The target is a sulfurtransferase from a Gammaproteobacteria bacterium.

Target sequence: MVVSARGPELDADGHLADASEWSPALADAFAADAEIRLTPDHHAVIHAVRAFHTETGLAPPMRPLVRLVRERLGPRLGSSIALMRLFPSHRPNGTPRSVARIAGLPCPEGCR

Starting binder sequence: PPEESGDEIIKRTKDAVKFVIEQFDENPKAAIDLIEMFLDDIKDIIKNKELSPEQKEILKEIFKLLKKILKEKKKQ

Predicted starting complex, target first:
Amino acid sequence: MVVSARGPELDADGHLADASEWSPALADAFAADAEIRLTPDHHAVIHAVRAFHTETGLAPPMRPLVRLVRERLGPRLGSSIALMRLFPSHRPNGTPRSVARIAGLPCPEGCR
Amino acid sequence: PPEESGDEIIKRTKDAVKFVIEQFDENPKAAIDLIEMFLDDIKDIIKNKELSPEQKEILKEIFKLLKKILKEKKKQ
Repeated sequence: MVVSARGPELDADGHLADASEWSPALADAFAADAEIRLTPDHHAVIHAVRAFHTETGLAPPMRPLVRLVRERLGPRLGSSIALMRLFPSHRPNGTPRSVARIAGLPCPEGCR
Repeated sequence: PPEESGDEIIKRTKDAVKFVIEQFDENPKAAIDLIEMFLDDIKDIIKNKELSPEQKEILKEIFKLLKKILKEKKKQ
């Protein structure tokens, strides 16, 4: 478990340990750490993923993430290429992890 | 948010393809999965976006390249 002396508790992966402590300010802090400036498109994805987590208990890996975003937000955002542009990473499975971290959710299955 | 031009779509697509090829060996199963999703993304773009014939041909060539890469990598 990783604990920040000046902020909410983080888990061993560096994700928010308690999803109920998430806030837009915390999302901005995680995004800044990843050098991502959050736009309305980013916020739409984040809220869709948080709603999905409330419904299922899951942070979605890449294929479920793309499907979720396409179904709820449409094909413009709901594509792998679009999501990788919004949430860039250095690894093939890094985009869903980046989304989950900024959304205050645990690391998705298979995305370490 | 501003509407992307066809040239911006092509650049973004080429960048995504370059990334997955360069990072393939870091996680081959995830890279194959991404390539399959890129094939779907490109089909949707060609079907749904206002593109010139030249822009469509570029995307079709990228699609063919990805299909070839996928076939070769699944043999390994």

All structures and outcomes here are computed predictions, and real binding may differ.

Q: The binder's D41, in helix 2, touches target S79 and I81 and hydrogen bonds to S80 and the backbone of S80 and I81. Is the D41E variant predicted to bind more strongly than the starting design?

A: Yes, far more strongly, and it becomes the baseline, the best design so far. E41 keeps those hydrogen bonds and lies against S79 and S80, while binder M37 gains target V66. The extra carbon probably lets the carboxylate reach the start of this target helix with the binder better seated.

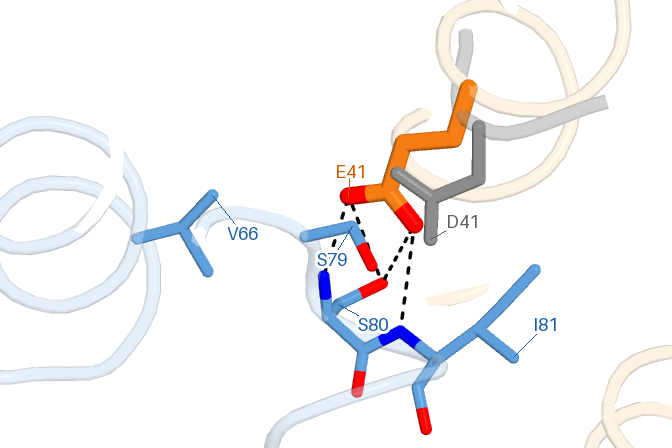
D41E beside target V66, S79, S80 and I81, with the old side chain gray, the new one orange and target residues blue. These views use one predicted model apiece and draw its polar contacts as dashes; a bond that most other predictions lack is treated as absent in the text.

Q: Binder A30, in helix 2, rests against target P92 and N93. Is predicted binding better after A30Q?

A: No, it is worse, so the swap is dropped. Q30 touches the same two residues, while binder D33 loses its packing against target R63. The contacts give no clear cause.

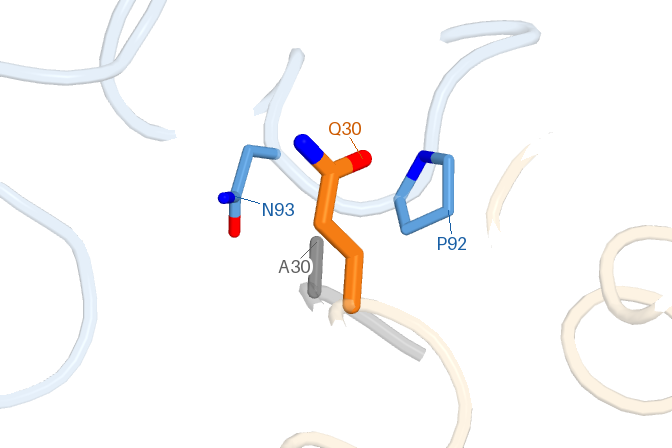
A30Q with target P92 and N93.

Q: Binder E41 hydrogen bonds to target S80 and I81. What consequence is E41Q expected to have?

A: Predicted binding becomes far weaker, and the binder can no longer be placed reliably. Glutamine has the same reach but is neutral, which suggests that negative charge matters here. Exposed backbone NH groups at the start of a helix generally welcome a carboxylate.

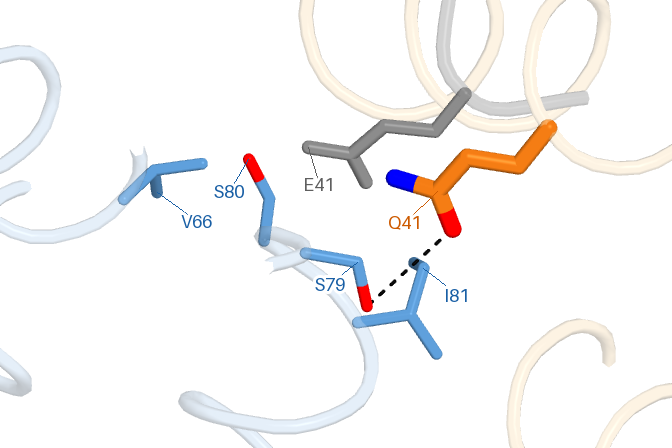
E41Q with target V66, S79, S80 and I81.

Q: Binder F19, in helix 1, touches target M84 and the loop from S89 to P92. Say we engineer in F19G: a predicted gain, loss, or no real change?

A: A loss. Glycine makes no lasting contact with the target, and binder A30 slips off P92. Removing the ring probably leaves the loop uncovered, and glycine also tends to loosen helices.

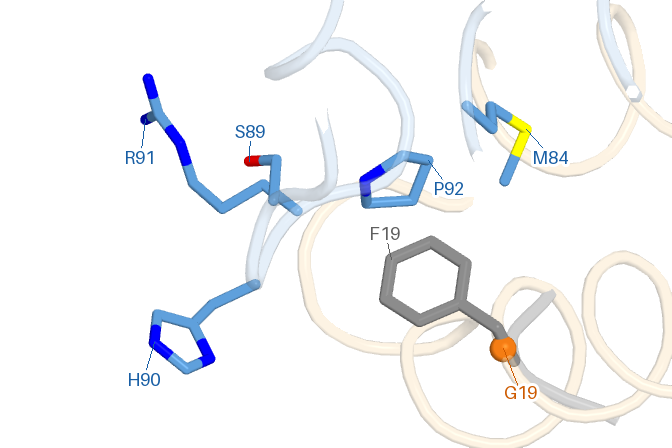
F19G with target M84 and S89 to P92.

Q: Binder I45, in helix 2, has no persistent contact with the target. What happens to modelled binding with I45V?

A: It improves, and this variant becomes the baseline. V45 also stays off the target, and binder D33 loses its packing against target R63. These contacts do not explain the gain, which may come from how the binder's helices fit together.

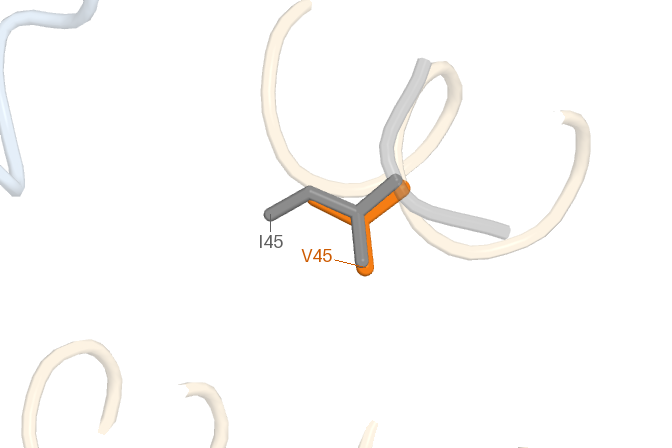
I45V, with no target residue near enough to draw.

Q: Binder E41 still lies against target S79 and S80. Does going back with E41D sacrifice predicted binding strength?

A: Yes, a great deal, so E41 stays. Aspartate makes the same hydrogen bonds, but binder P1, R12 and M37 lose target R76, A82 and V66, respectively. Charge alone seems insufficient, with side chain length setting how the rest of the binder lies.

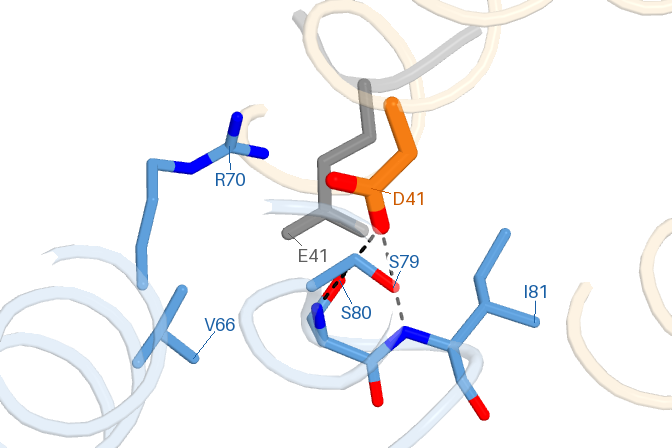
E41D with target V66, R70, S79, S80 and I81.

Q: Binder F19 spans target M84 and the S89 to P92 loop. Is the F19L variant predicted to bind more strongly than the baseline?

A: No, more weakly. L19 reaches only M84, and binder N27 and A30 lose P92. New contacts, including a hydrogen bond from binder Q23 to the target's H90 backbone, do not compensate. With these neighbours, leucine seems too small to cover the loop.

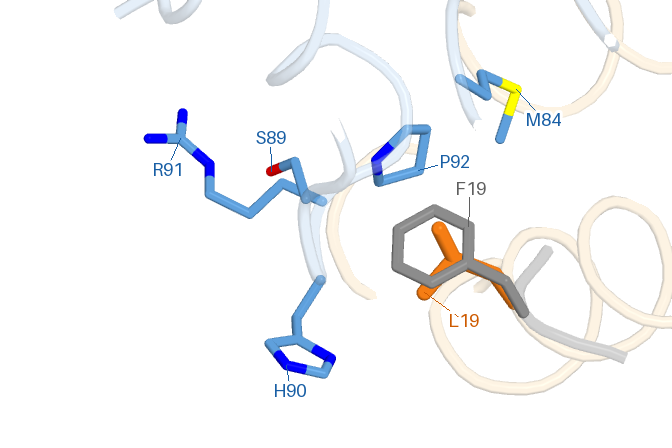
F19L with target M84 and S89 to P92.

Q: Binder F19 covers that loop, while in helix 2 D33 forms a salt bridge with target R63 and F38 touches target I81 and M84. Is predicted binding better after F19M/D33W/F38R?

A: No, it is far worse, with no dependable binding arrangement. The swaps remove a ring, give up a salt bridge and put a charge against a hydrophobic patch. Any of these could be responsible.

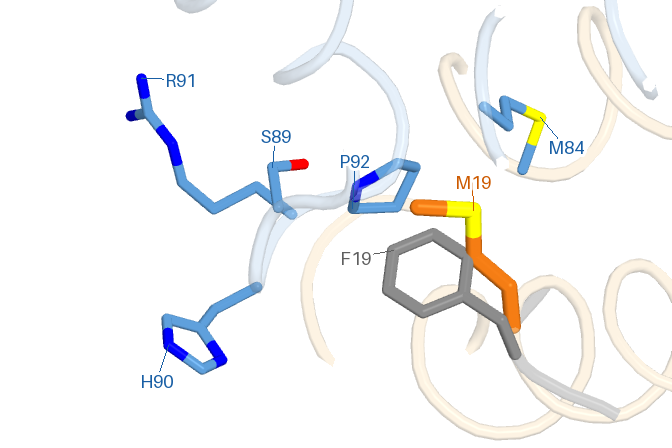
F19M, laid onto the baseline's pose, with target M84 and S89 to P92.

Q: Binder E4, in the N-terminal loop, makes no lasting target contact, and A30 touches target P92 and N93. What consequence is E4P/A30Q expected to have?

A: Predicted binding becomes stronger, and both swaps join the baseline. P4 and binder E3 now lie against target R76, and Q30 keeps alanine's partners, though binder R12 leaves target I81 and A82. Proline may stiffen the loop beside R76. A30Q alone hurt an earlier baseline, but E4P is untested alone, so the credit remains uncertain.

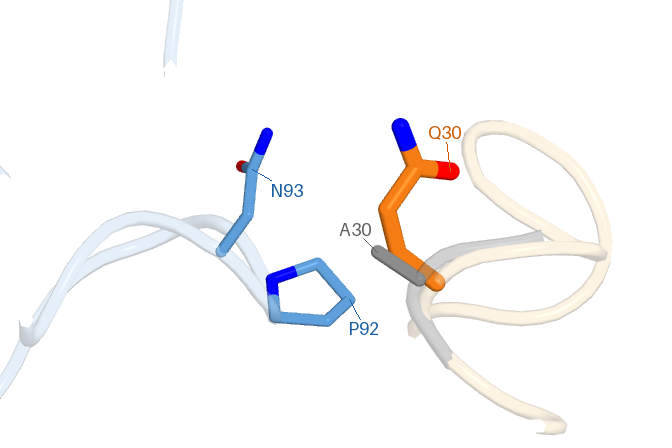
A30Q with target P92 and N93.

Q: In binder helix 2, M37 touches target M62, R63, V66 and S80, F38 touches I81 and M84, and K47 has no regular partner. Say we introduce M37L/F38Y/K47E: a predicted gain, loss, or no real change?

A: A large loss. The binder shifts, L37 keeps only R63 and V66, Y38 merely grazes S80 and P92, and E47 stays off the target. The N-terminal loop moves from target R76 toward I81 and R85. Disturbed hydrophobic packing is a plausible cause, but this step cannot single out one swap.

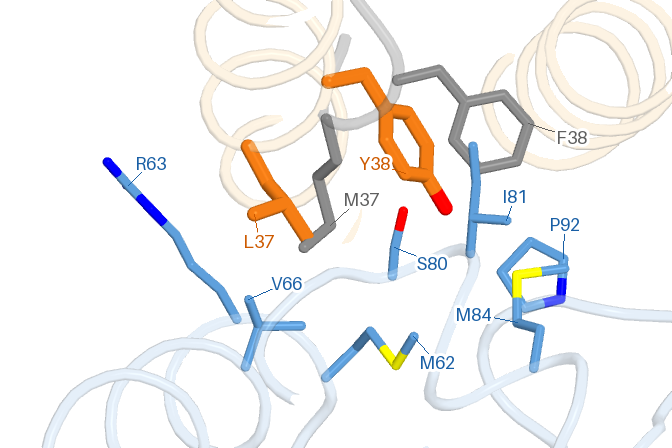
M37L and F38Y with target M62, R63, V66, S80, I81, M84 and P92.

Q: Binder P1, at the tip of that loop, touches target R76. What happens to modelled binding with P1N?

A: It stays about level, and P1 is kept. N1 instead touches and hydrogen bonds to the target's own D41. This probably flexible end seems able to trade one contact for another.

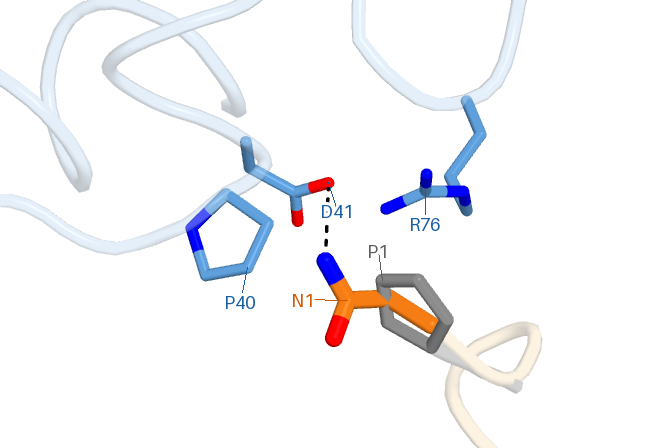
P1N with target P40, D41 and R76.

Q: Binder P1 meets target R76, and F38 sits on target I81 and M84. Does P1S/F38Y sacrifice predicted binding strength?

A: Yes, heavily, and no reliable placement emerges. Position 1 has already tolerated a polar residue, so suspicion falls on the tyrosine, though this step does not separate the two.

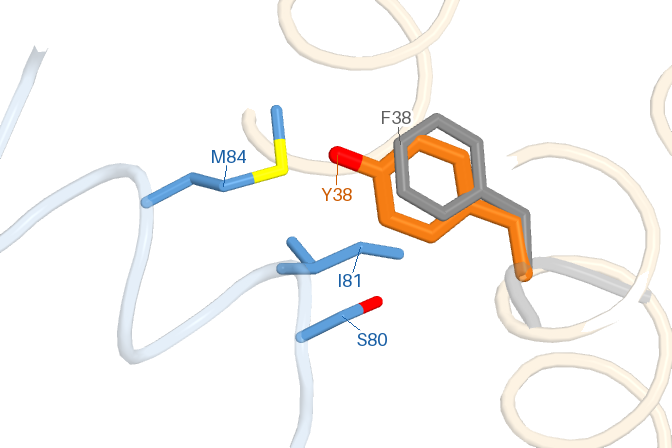
F38Y, laid onto the baseline's pose, with target S80, I81 and M84.

Q: With binder F38 against target I81 and M84, is the variant carrying only F38Y predicted to bind more strongly than the baseline?

A: No, far more weakly, again without a dependable placement. One added hydroxyl is enough, probably because it crowds a snug hydrophobic site or is buried without a partner. This could account for both earlier losses involving F38Y.

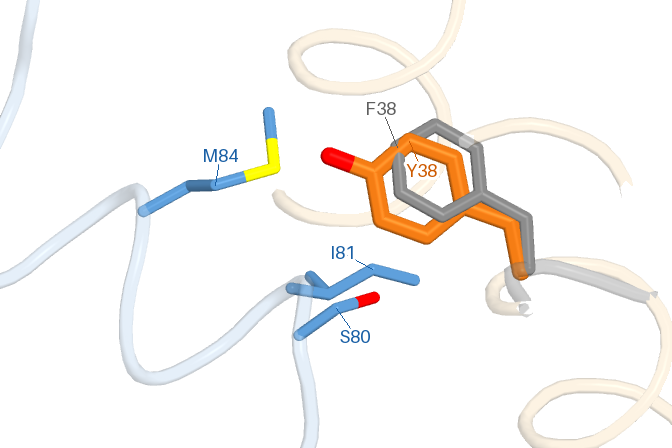
F38Y alone, laid onto the baseline's pose, with target S80, I81 and M84.

Q: Binder Q23, in helix 1, touches target P92. Is predicted binding better after Q23H?

A: It is about unchanged, so Q23 stays. H23 keeps P92 and hydrogen bonds to the target's H90 backbone, but binder N27 and Q30 lose P92. The gains and losses may cancel.

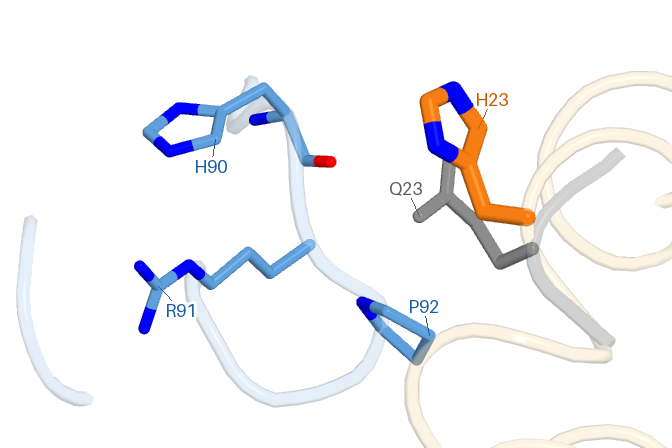
Q23H with target H90, R91 and P92.

Q: Binder L39, in helix 2, does not regularly meet the target. What consequence is L39I expected to have?

A: Essentially none for predicted binding, and L39 is retained. I39 also stays off the target, and the two similar hydrophobic side chains probably serve the fold equally well.

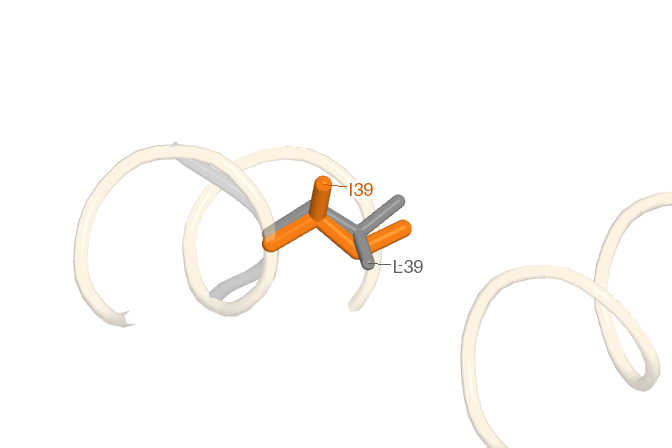
L39I, with no target residue near enough to draw.

Q: Binder F19 covers target M84 and S89 to P92, Q23 touches P92, and L34, in helix 2, touches M84 and P92. Say we make F19L/Q23H/L34Q: a predicted gain, loss, or no real change?

A: A gain, and all three swaps enter the baseline. L19 lies against target R91 and P92, H23 hydrogen bonds to the H90 backbone, and Q34 to S80. Binder A16 moves from I81 to M84, V20 reaches P92, and Q30 leaves P92 and hydrogen bonds to N93. Alone, F19L hurt an earlier baseline and Q23H was neutral, so the swaps may repack this region together. L34Q is untested alone.

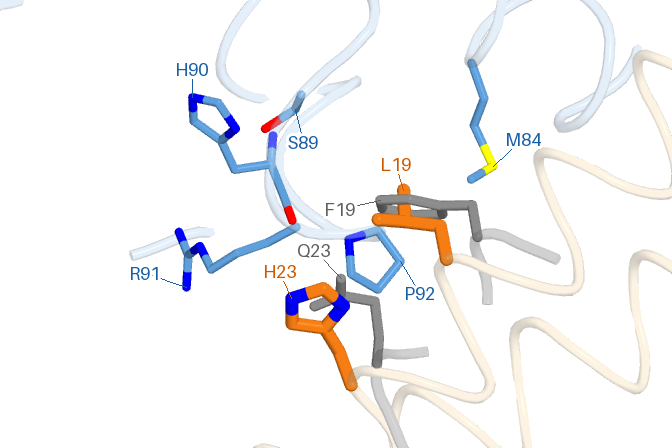
F19L and Q23H with target M84 and S89 to P92.

Q: Binder E41 keeps its hydrogen bonds to target S80 and I81. What happens to modelled binding with E41H?

A: It deteriorates sharply, with no reliable placement, so E41 remains. Histidine is bulky and lacks negative charge, and like glutamine it probably cannot replace the carboxylate.

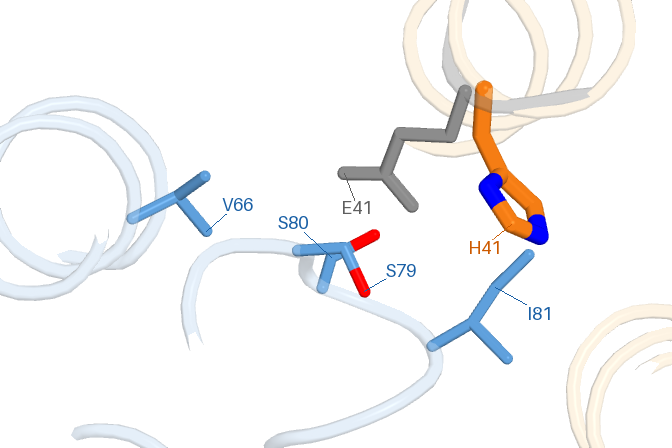
E41H, laid onto the baseline's pose, with target V66, S79, S80 and I81.

The best design overall carries E4P/F19L/Q23H/A30Q/L34Q/D41E/I45V. It is predicted to bind far better than the start, through a confidently modelled interface.

Its sequence: PPEPSGDEIIKRTKDAVKLVIEHFDENPKQAIDQIEMFLDEIKDVIKNKELSPEQKEILKEIFKLLKKILKEKKKQ

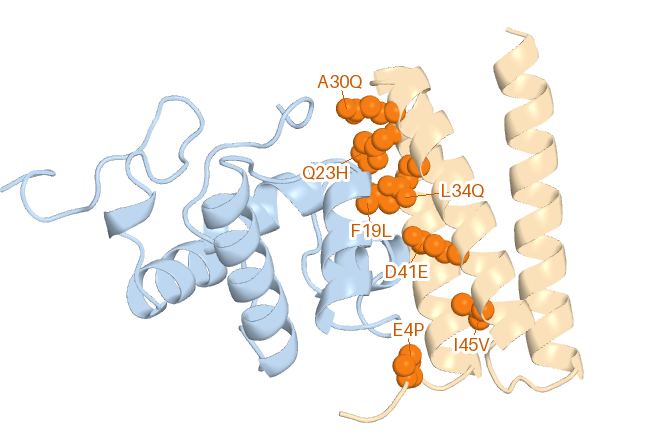
The final complex, with the target pale blue, the binder pale orange and the changed side chains as orange spheres.

The predictions favor, above all, glutamate at binder position 41, bonded to target S80 and the backbone of S80 and I81, and phenylalanine at 38 against I81 and M84. Avoid aspartate, glutamine or histidine at 41, and tyrosine at 38. Nearby, binder M37 covers target M62, R63 and V66, and the acidic D33 and D44 pair with R63 and R70, though none of these is tested alone.

At the target loop around P92, the predictions favor a sizeable hydrophobic side chain at binder position 19: phenylalanine, or leucine when accompanied by H23 and Q34, which hydrogen bond to target H90 and S80. Avoid glycine there. The best design also has P4 against target R76, paired with Q30 at N93, and the smaller V45 away from the interface. Binder positions 1 and 39 tolerate the swaps tried.